Binding a SLAP domain protein with a minibinder

A surface that mixes greasy and polar groups poses a double problem. A binder has to cover the hydrophobic side chains while replacing the hydrogen bonds to water that nearby polar groups give up. The site on our target, a SLAP domain-containing protein from Oceanobacillus, is such a surface, with aromatic rings, amides and charges side by side.

Target sequence: MQQLVFQSAWDKQIAPNDREKIIKLFNSSKDDLHTEITFLPIKQAFNHEHALLVTVLIHNFTDIDFPIENLQLSYYETNHPVAEHSFSFPGLTVTANTSMPWTFIFPHSSWLSEPLLQDGELIIIN

Starting binder, 74 residues: QTLEELGYLEYVQEEGAPPDVLKAVKEEGDYVYVAYQSGDIVLIRKIPKKEADKEEIEKIFDELIEEAKELQKQ

A model of the two together, with the target as the first chain:
Amino acid sequence: MQQLVFQSAWDKQIAPNDREKIIKLFNSSKDDLHTEITFLPIKQAFNHEHALLVTVLIHNFTDIDFPIENLQLSYYETNHPVAEHSFSFPGLTVTANTSMPWTFIFPHSSWLSEPLLQDGELIIIN
Amino acid sequence: QTLEELGYLEYVQEEGAPPDVLKAVKEEGDYVYVAYQSGDIVLIRKIPKKEADKEEIEKIFDELIEEAKELQKQ
Repeated sequence: MQQLVFQSAWDKQIAPNDREKIIKLFNSSKDDLHTEITFLPIKQAFNHEHALLVTVLIHNFTDIDFPIENLQLSYYETNHPVAEHSFSFPGLTVTANTSMPWTFIFPHSSWLSEPLLQDGELIIIN
Repeated sequence: QTLEELGYLEYVQEEGAPPDVLKAVKEEGDYVYVAYQSGDIVLIRKIPKKEADKEEIEKIFDELIEEAKELQKQ
């Protein structure tokens, strides 16, 4: 059965209303017919350093633990890549049959074009 | 009102934290200002510079985090 997990920094600091929204999103998406890792969009924003913040609900629908090591991601809008970056978070694992919210930060140097923050999605690039 | 609008020029977007959370420390004169932002809530604590070691600053952040969560329930 799919489980929702908050990493400790998220669990400690998330606003109550935002937690409730993520719980609702998890419950509405946990039974999707997938057998892979998926990234359900939650929010996109810029920070003060002109980095792109992409917040998603990571679904691990597989029976295999998914460590976040050398994970190459593309943030794309409509039909073209906007930013591409490799992520490694030592000790971070999305365990089997587990969903977890996370924010991937794309530094300005990783941008291929100007993000419009419209219908953006994350994909794993191989 | 953001930390940048309040004149905090050195602050950290903590990796692995919610995207609306920012932490900042600013020295001004004989004081250190410790600031925590969560969404629309901005909390600031002023302490003497001579008392502002890493352990004290981390303790202050923990207190501001709990204060912010309490305000967010209201």

All structures and binding changes here are computed, not measured, and reflect how a prediction judges each variant's interface.

At the start, a binder loop spanning positions 11 to 20 reaches the target's Trp10, Gln13, His48 and Phe89. Binder strands also meet target Gln13, and a binder helix runs past target Lys12, Ala15 and Pro16. Each design mutates the best binder so far, the incumbent, and is compared with it.

Once Y11S+D20E+D62W+I65E is introduced, binding is expected to fall far below that of the starting binder. No reliable pose emerges. In the incumbent, loop residue Tyr11 hydrogen-bonds to and rests against target His48, while Asp20 sits near the like charge of target Asp18. On the helix, Asp62 forms a salt bridge with target Lys12, and Ile65 leans on target Lys12 and Gln13. The mutations remove a ring, a charge partner and a hydrophobic contact together, so blame cannot be assigned.

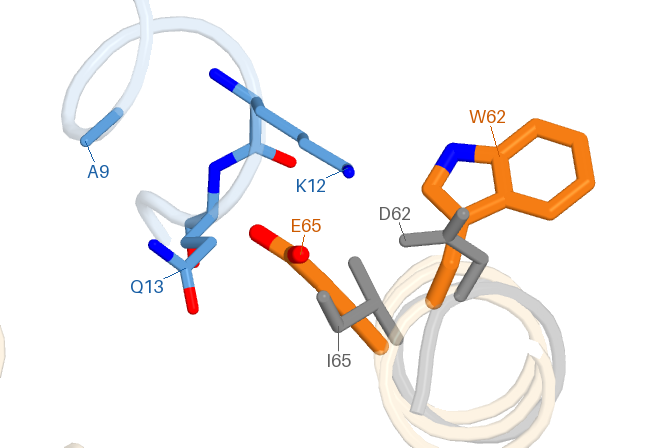
D62W and I65E on the earlier pose near target Lys12 and Gln13, with old side chains gray, new ones orange and target residues blue. Only one of the repeated predictions is pictured each time, with dashes for its possible hydrogen bonds; the text follows the consensus of the predictions, so the two can differ.

S38N improves predicted binding and becomes the incumbent. Ser38, on the binder's second strand, only grazes target Gln13, whereas the longer asparagine hydrogen-bonds to that residue's backbone. The new bond plausibly outweighs the one lost between binder Lys69 and the backbone of target Lys12.

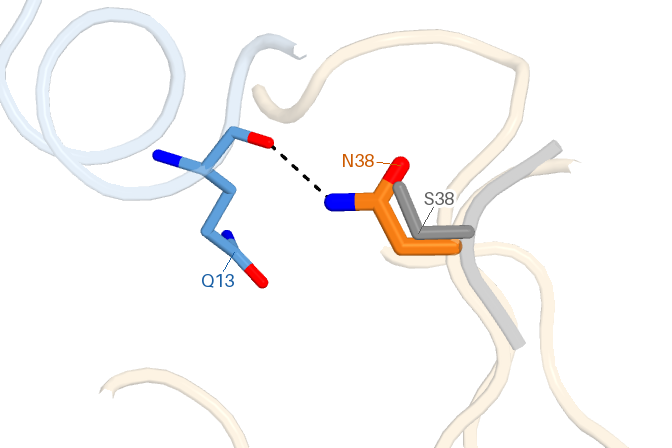
S38N beside target Gln13.

With Q13R, predicted binding comes out much weaker, and the binder has no dependable placement. The binder's own Gln13, in the loop, lies only lightly against target Asn47, Leu53 and Ile105. A long, charged arginine may be hard to accommodate beside these uncharged, partly greasy neighbours.

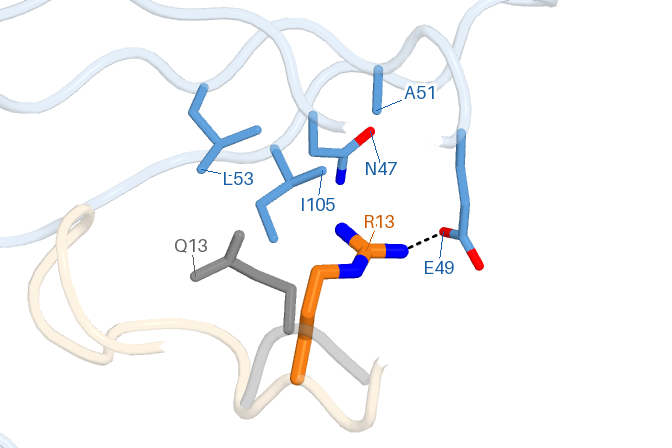
Q13R near target Asn47, Leu53 and Ile105.

For this binder, E15Q+G16S+N38S+K69I is predicted to help binding, and the whole set is carried forward. In the loop, Gln15 keeps the glutamate's contact with target Phe89, adds packing against Ile105 and hydrogen-bonds to the backbone of Thr103. A neutral amide can donate a hydrogen bond and is cheaper to bury than a carboxylate, which may explain the gain, although it is not tested alone. Binder Ser16 and Ile69 make only light contacts, and position 38 reverts to serine, giving up its hydrogen bond.

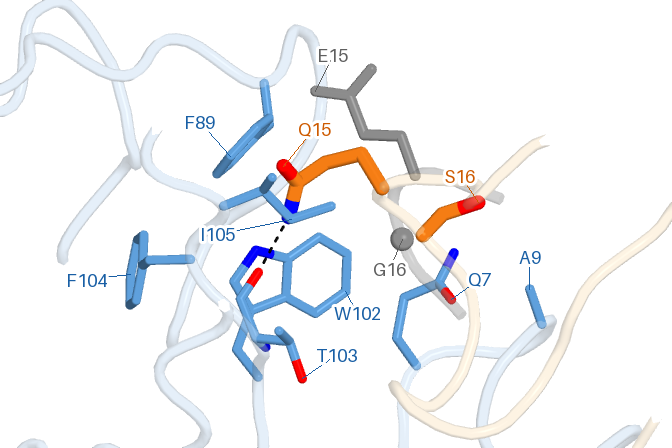
E15Q and G16S among target Phe89, Trp102, Thr103 and Ile105.

Once Y11L+Q72F is made, binding is expected to drop sharply. Binder Leu11 keeps both the packing and the backbone hydrogen bond to target His48, and Phe72 on the helix covers target Ala15 and Pro16 as glutamine did. Target Lys12 switches its salt bridge from binder Asp62 to Glu66, suggesting that the helix shifts, but the contacts do not explain so large a loss.

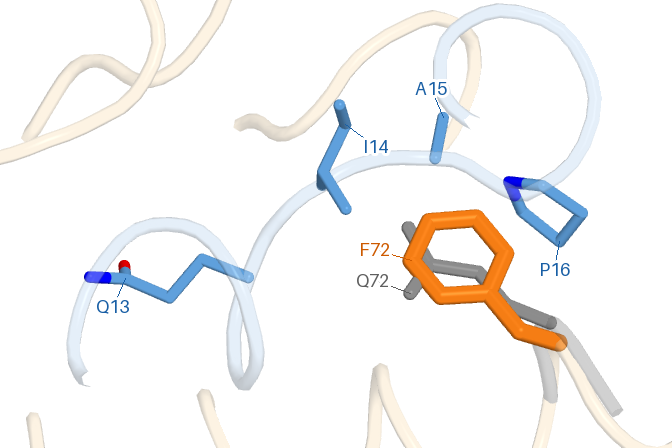
Q72F by target Ala15 and Pro16, with the old binder laid onto the new pose.

Y11F+V21I strengthens predicted binding, and this design takes over as the incumbent. Binder Phe11 retains the backbone hydrogen bond to target His48 but no longer packs against it. Ile21, on the first strand, rests on target Gln13 as valine did, with an extra carbon to offer. Elsewhere, the backbone of binder Ser16 gains a hydrogen bond to target Trp10, and binder Gln13 loses its packing against target Leu53. The loop may be settling better, but neither mutation can claim the credit alone.

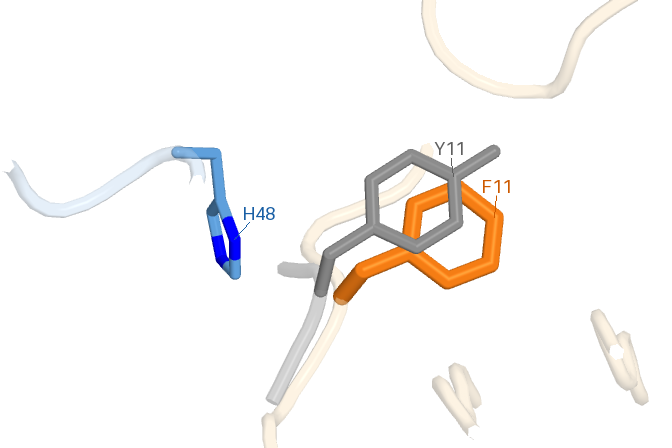
Y11F beside target His48.

With P18G, binding is predicted to be far weaker, and no convincing complex forms. The ring of binder Pro18 nestles against target Trp10, Gln13 and Ile14. Glycine removes that surface and frees a backbone that proline restrains, so both packing and loop shape probably suffer.

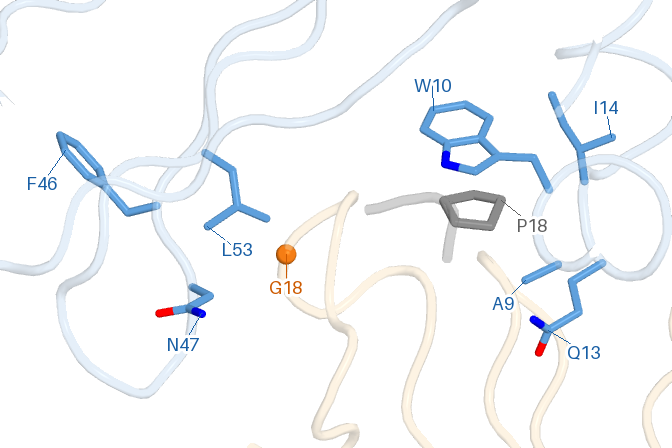
P18G on the earlier pose, near target Trp10, Gln13 and Ile14.

For this binder, A17L greatly hinders predicted binding and leaves the pose uncertain. Ala17, in the loop, just brushes target Trp10 and Gln13. Light contact need not mean spare room, and a larger side chain may disturb how the loop sits.

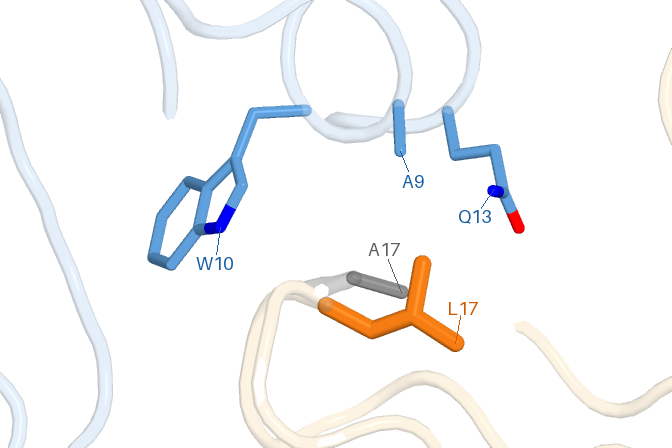
A17L near target Ala9, Trp10 and Gln13.

Once E4D+A17V+L22V+K23Q is applied, binding is expected to decrease steeply. The shortened binder residues 4 and 22 lose their faint contact with target His48. Binder Val17 gains a backbone hydrogen bond to target Thr103, and Gln23 bonds to target Gln13. However, binder Phe11 loses its bond to His48, binder Gln13 its bond to target Asn47, and binder Gln15 its packing on target Phe89. The new contacts seem to come at the cost of more useful ones.

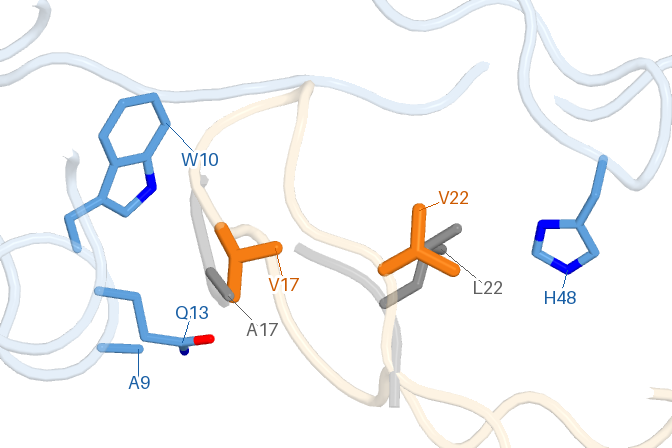
A17V and L22V with target Trp10, Gln13 and His48.

I21E+D62W+I65W+Q72L severely weakens predicted binding, with no settled pose. Glu21 puts a charge where binder isoleucine covered target Gln13. On the helix, Trp62 cannot form the salt bridge to target Lys12, Trp65 adds much bulk beside it, and Leu72 replaces the glutamine over target Ala15 and Pro16. Any of these could contribute.

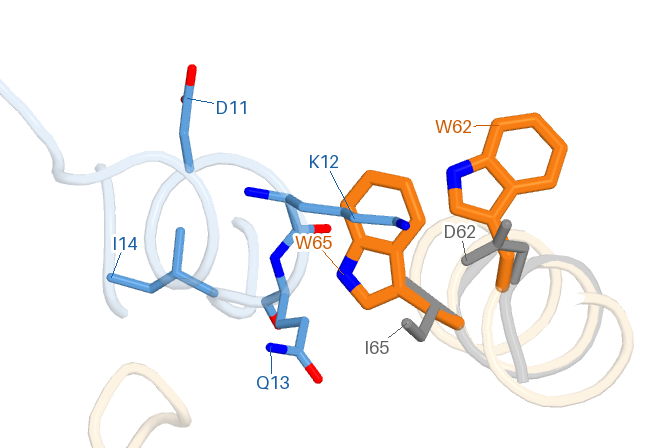
I65W and D62W on the earlier pose, by target Lys12 and Gln13.

With Q15R+P18A, modelled binding comes out far below the incumbent's, and the binder finds no clear position. Two well-connected loop residues change at once: Gln15, which meets target Phe89, Thr103 and Ile105, and Pro18, which meets target Trp10, Gln13 and Ile14. Alanine, like glycine earlier, lacks the proline ring, but this pair cannot tell us which change matters.

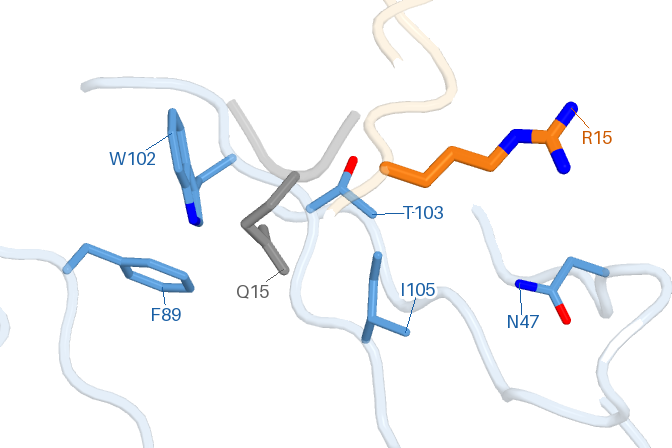
Q15R near target Phe89, Thr103 and Ile105.

For this binder, A17L+Q72E is predicted to hurt binding badly. Here a pose is obtained, in which binder Leu17 makes only glancing contacts and Glu72 loosens the helix's hold on target Ala15 and Pro16. The hydrogen bonds from binder Phe11, Gln13 and Gln15 to target His48, Asn47 and Thr103 disappear, again suggesting that bulk at position 17 unsettles the loop.

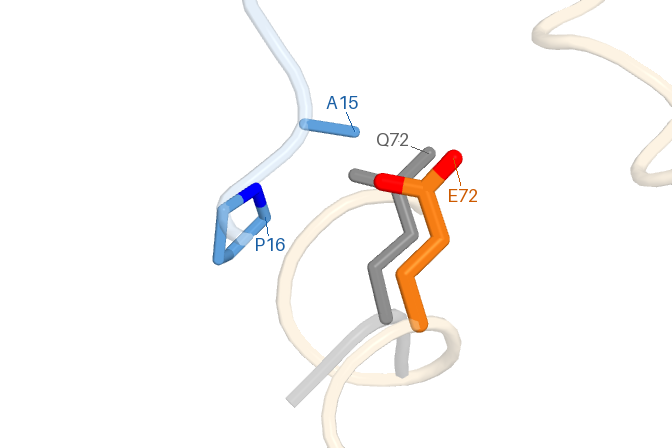
Q72E beside target Ala15 and Pro16.

Once Q15R is made by itself, binding is expected to fall a long way, and no trustworthy pose remains. This mutation is therefore damaging even with binder Pro18 intact. Both glutamate and glutamine fit against target Phe89, so arginine's greater length or positive charge is the likely difficulty.

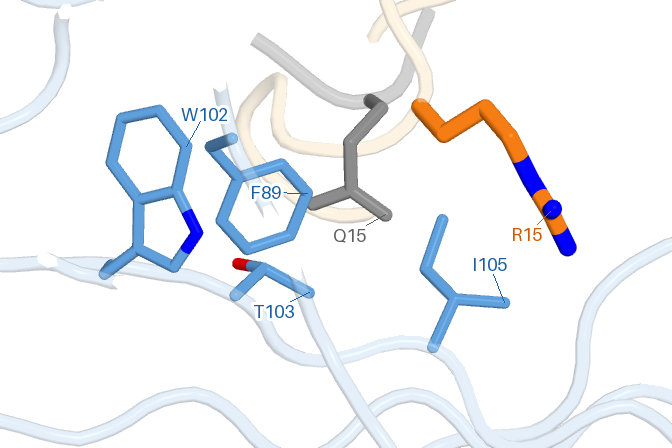
Q15R among target Phe89, Trp102, Thr103 and Ile105.

I65V weakens predicted binding by a wide margin. The valine on the binder helix still packs against target Lys12 and Gln13, and binder Phe11 even gains packing on target His48. One carbon fewer may loosen a close fit, but the contacts do not account for the size of the drop.

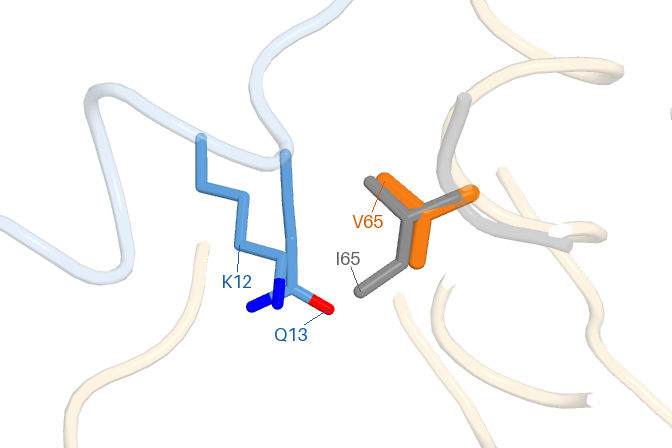
I65V against target Lys12 and Gln13.

With P19Y, predicted binding comes out much poorer. Pro19, in the binder loop, rests on target Trp10. Tyrosine instead reaches target Lys43 and Leu53, hydrogen-bonding to the lysine. Meanwhile binder Asp20 loses its salt bridge to Lys43, Phe11 its bond to target His48, and Ile69 its packing on target Pro16. A side chain can look well placed while apparently displacing the rest of the interface.

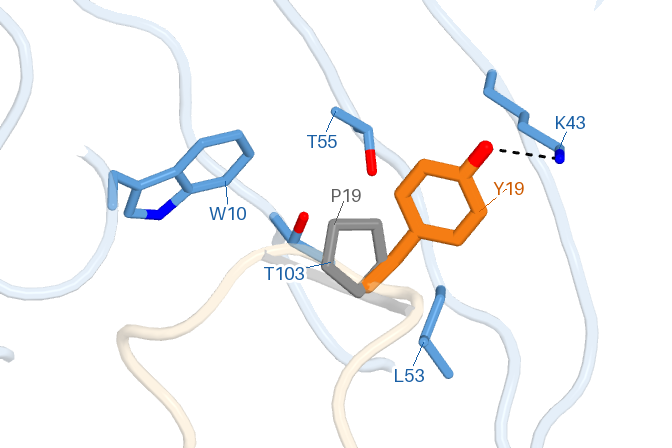
P19Y with target Trp10, Lys43 and Leu53.

For this binder, E14K+P19I+L22F+K73M is a major setback to predicted binding, and no pose is well supported. Binder positions 14, 22 and 73 only skim target Gln13, His48 and Pro16, respectively. Losing Pro19 from target Trp10 is a natural suspect, though the other mutations may share the blame.

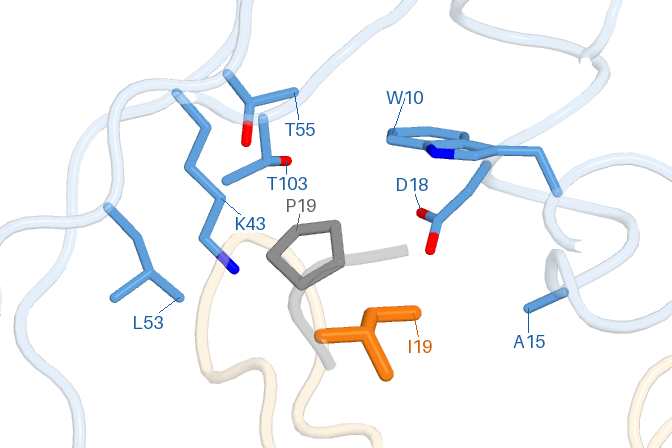
P19I on the earlier pose, near target Trp10, Lys43 and Leu53.

Once Q15A+D62V is introduced, binding is expected to decline greatly, with the placement unresolved. Alanine in the binder loop lacks the reach of glutamine toward target Phe89 and Ile105, and valine on the helix cannot pair with the charge of target Lys12. Their separate costs are unknown.

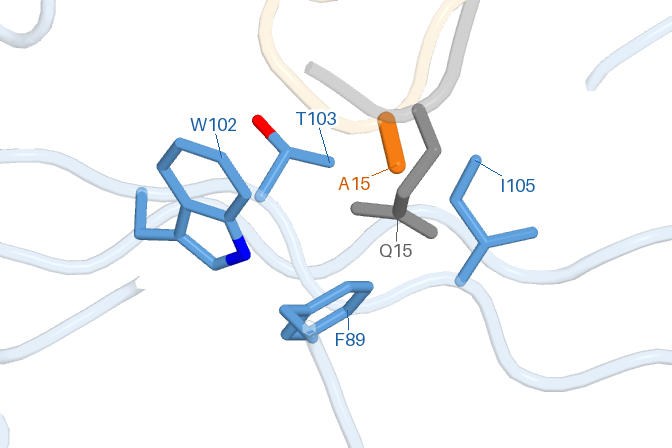
Q15A near target Phe89, Thr103 and Ile105.

Q15F+S16F+I65Y+K73N sharply reduces predicted binding and yields no credible complex. Aromatic rings replace binder Gln15 by target Phe89, Ser16 by target Trp10, and Ile65 by target Lys12, while position 73 is peripheral. Crowding is a reasonable guess, even with aromatic partners nearby on the target.

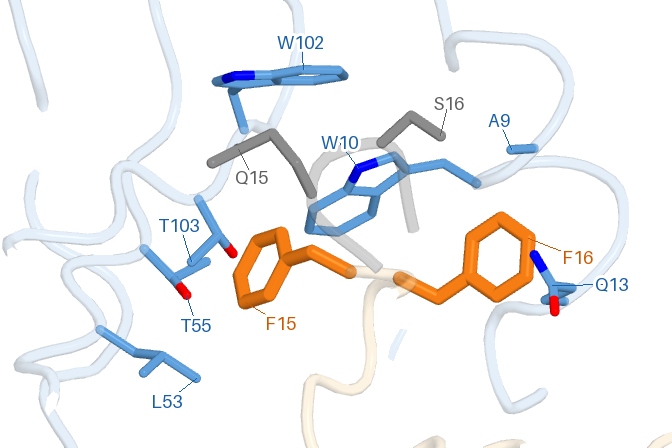
Q15F and S16F on the earlier pose, near target Trp10, Trp102 and Thr103.

With Q13M+E14I+D20T+K23E, binding is predicted to be much weaker, again without a firm pose. Binder Met13 lacks the amide that bonded to target Asn47. Thr20 relieves the repulsion from target Asp18 but forfeits the salt bridge to target Lys43. Binder positions 14 and 23 had little contact to lose, so the missing polar pairs are plausible, unproven causes.

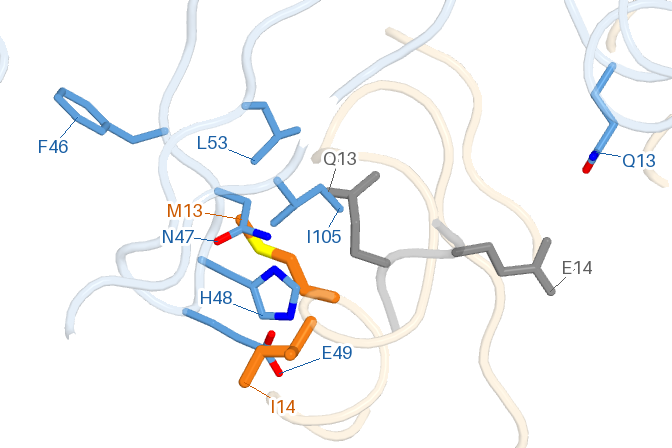
Q13M and E14I on the earlier pose, near target Gln13, Asn47 and Leu53.

The best design overall is the incumbent produced by Y11F+V21I. It differs from the start by Y11F+E15Q+G16S+V21I+K69I, has a confidently modelled interface, and is predicted to bind far better.

Final binder: QTLEELGYLEFVQEQSAPPDILKAVKEEGDYVYVAYQSGDIVLIRKIPKKEADKEEIEKIFDELIEEAIELQKQ

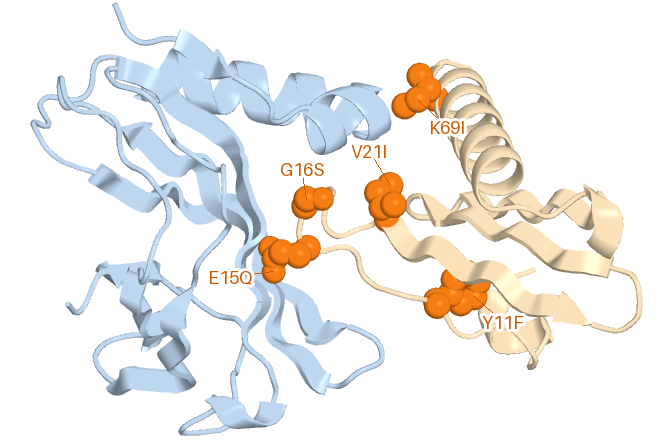
The final complex, with the target pale blue, the binder pale orange and side chains that differ from the start as orange spheres.

What the predictions favor against this target is, first, a closely fitted loop. Binder Pro18 and Pro19 cover target Trp10, with small residues at 16 and 17. Glutamine at 15 lies against target Phe89 and Ile105 while bonding to the Thr103 backbone, and glutamine at 13 bonds to target Asn47. Binder Phe11 meets target His48 through its backbone, and Asp20 pairs with target Lys43.

Beyond the loop, the favored binder surrounds target Gln13 with Ile21, the hydrogen-bonding Tyr36 and Ile65. Its helix offers Asp62 to target Lys12, and Ile69 and Gln72 to the patch around target Pro16. Support is most direct at binder positions 13, 15, 17, 18, 19 and 65, where single mutations are costly. The predictions argue against arginine at 13 or 15, bulk at 17, replacing either proline, shortening Ile65, and adding new contacts at the expense of the loop's existing hydrogen bonds.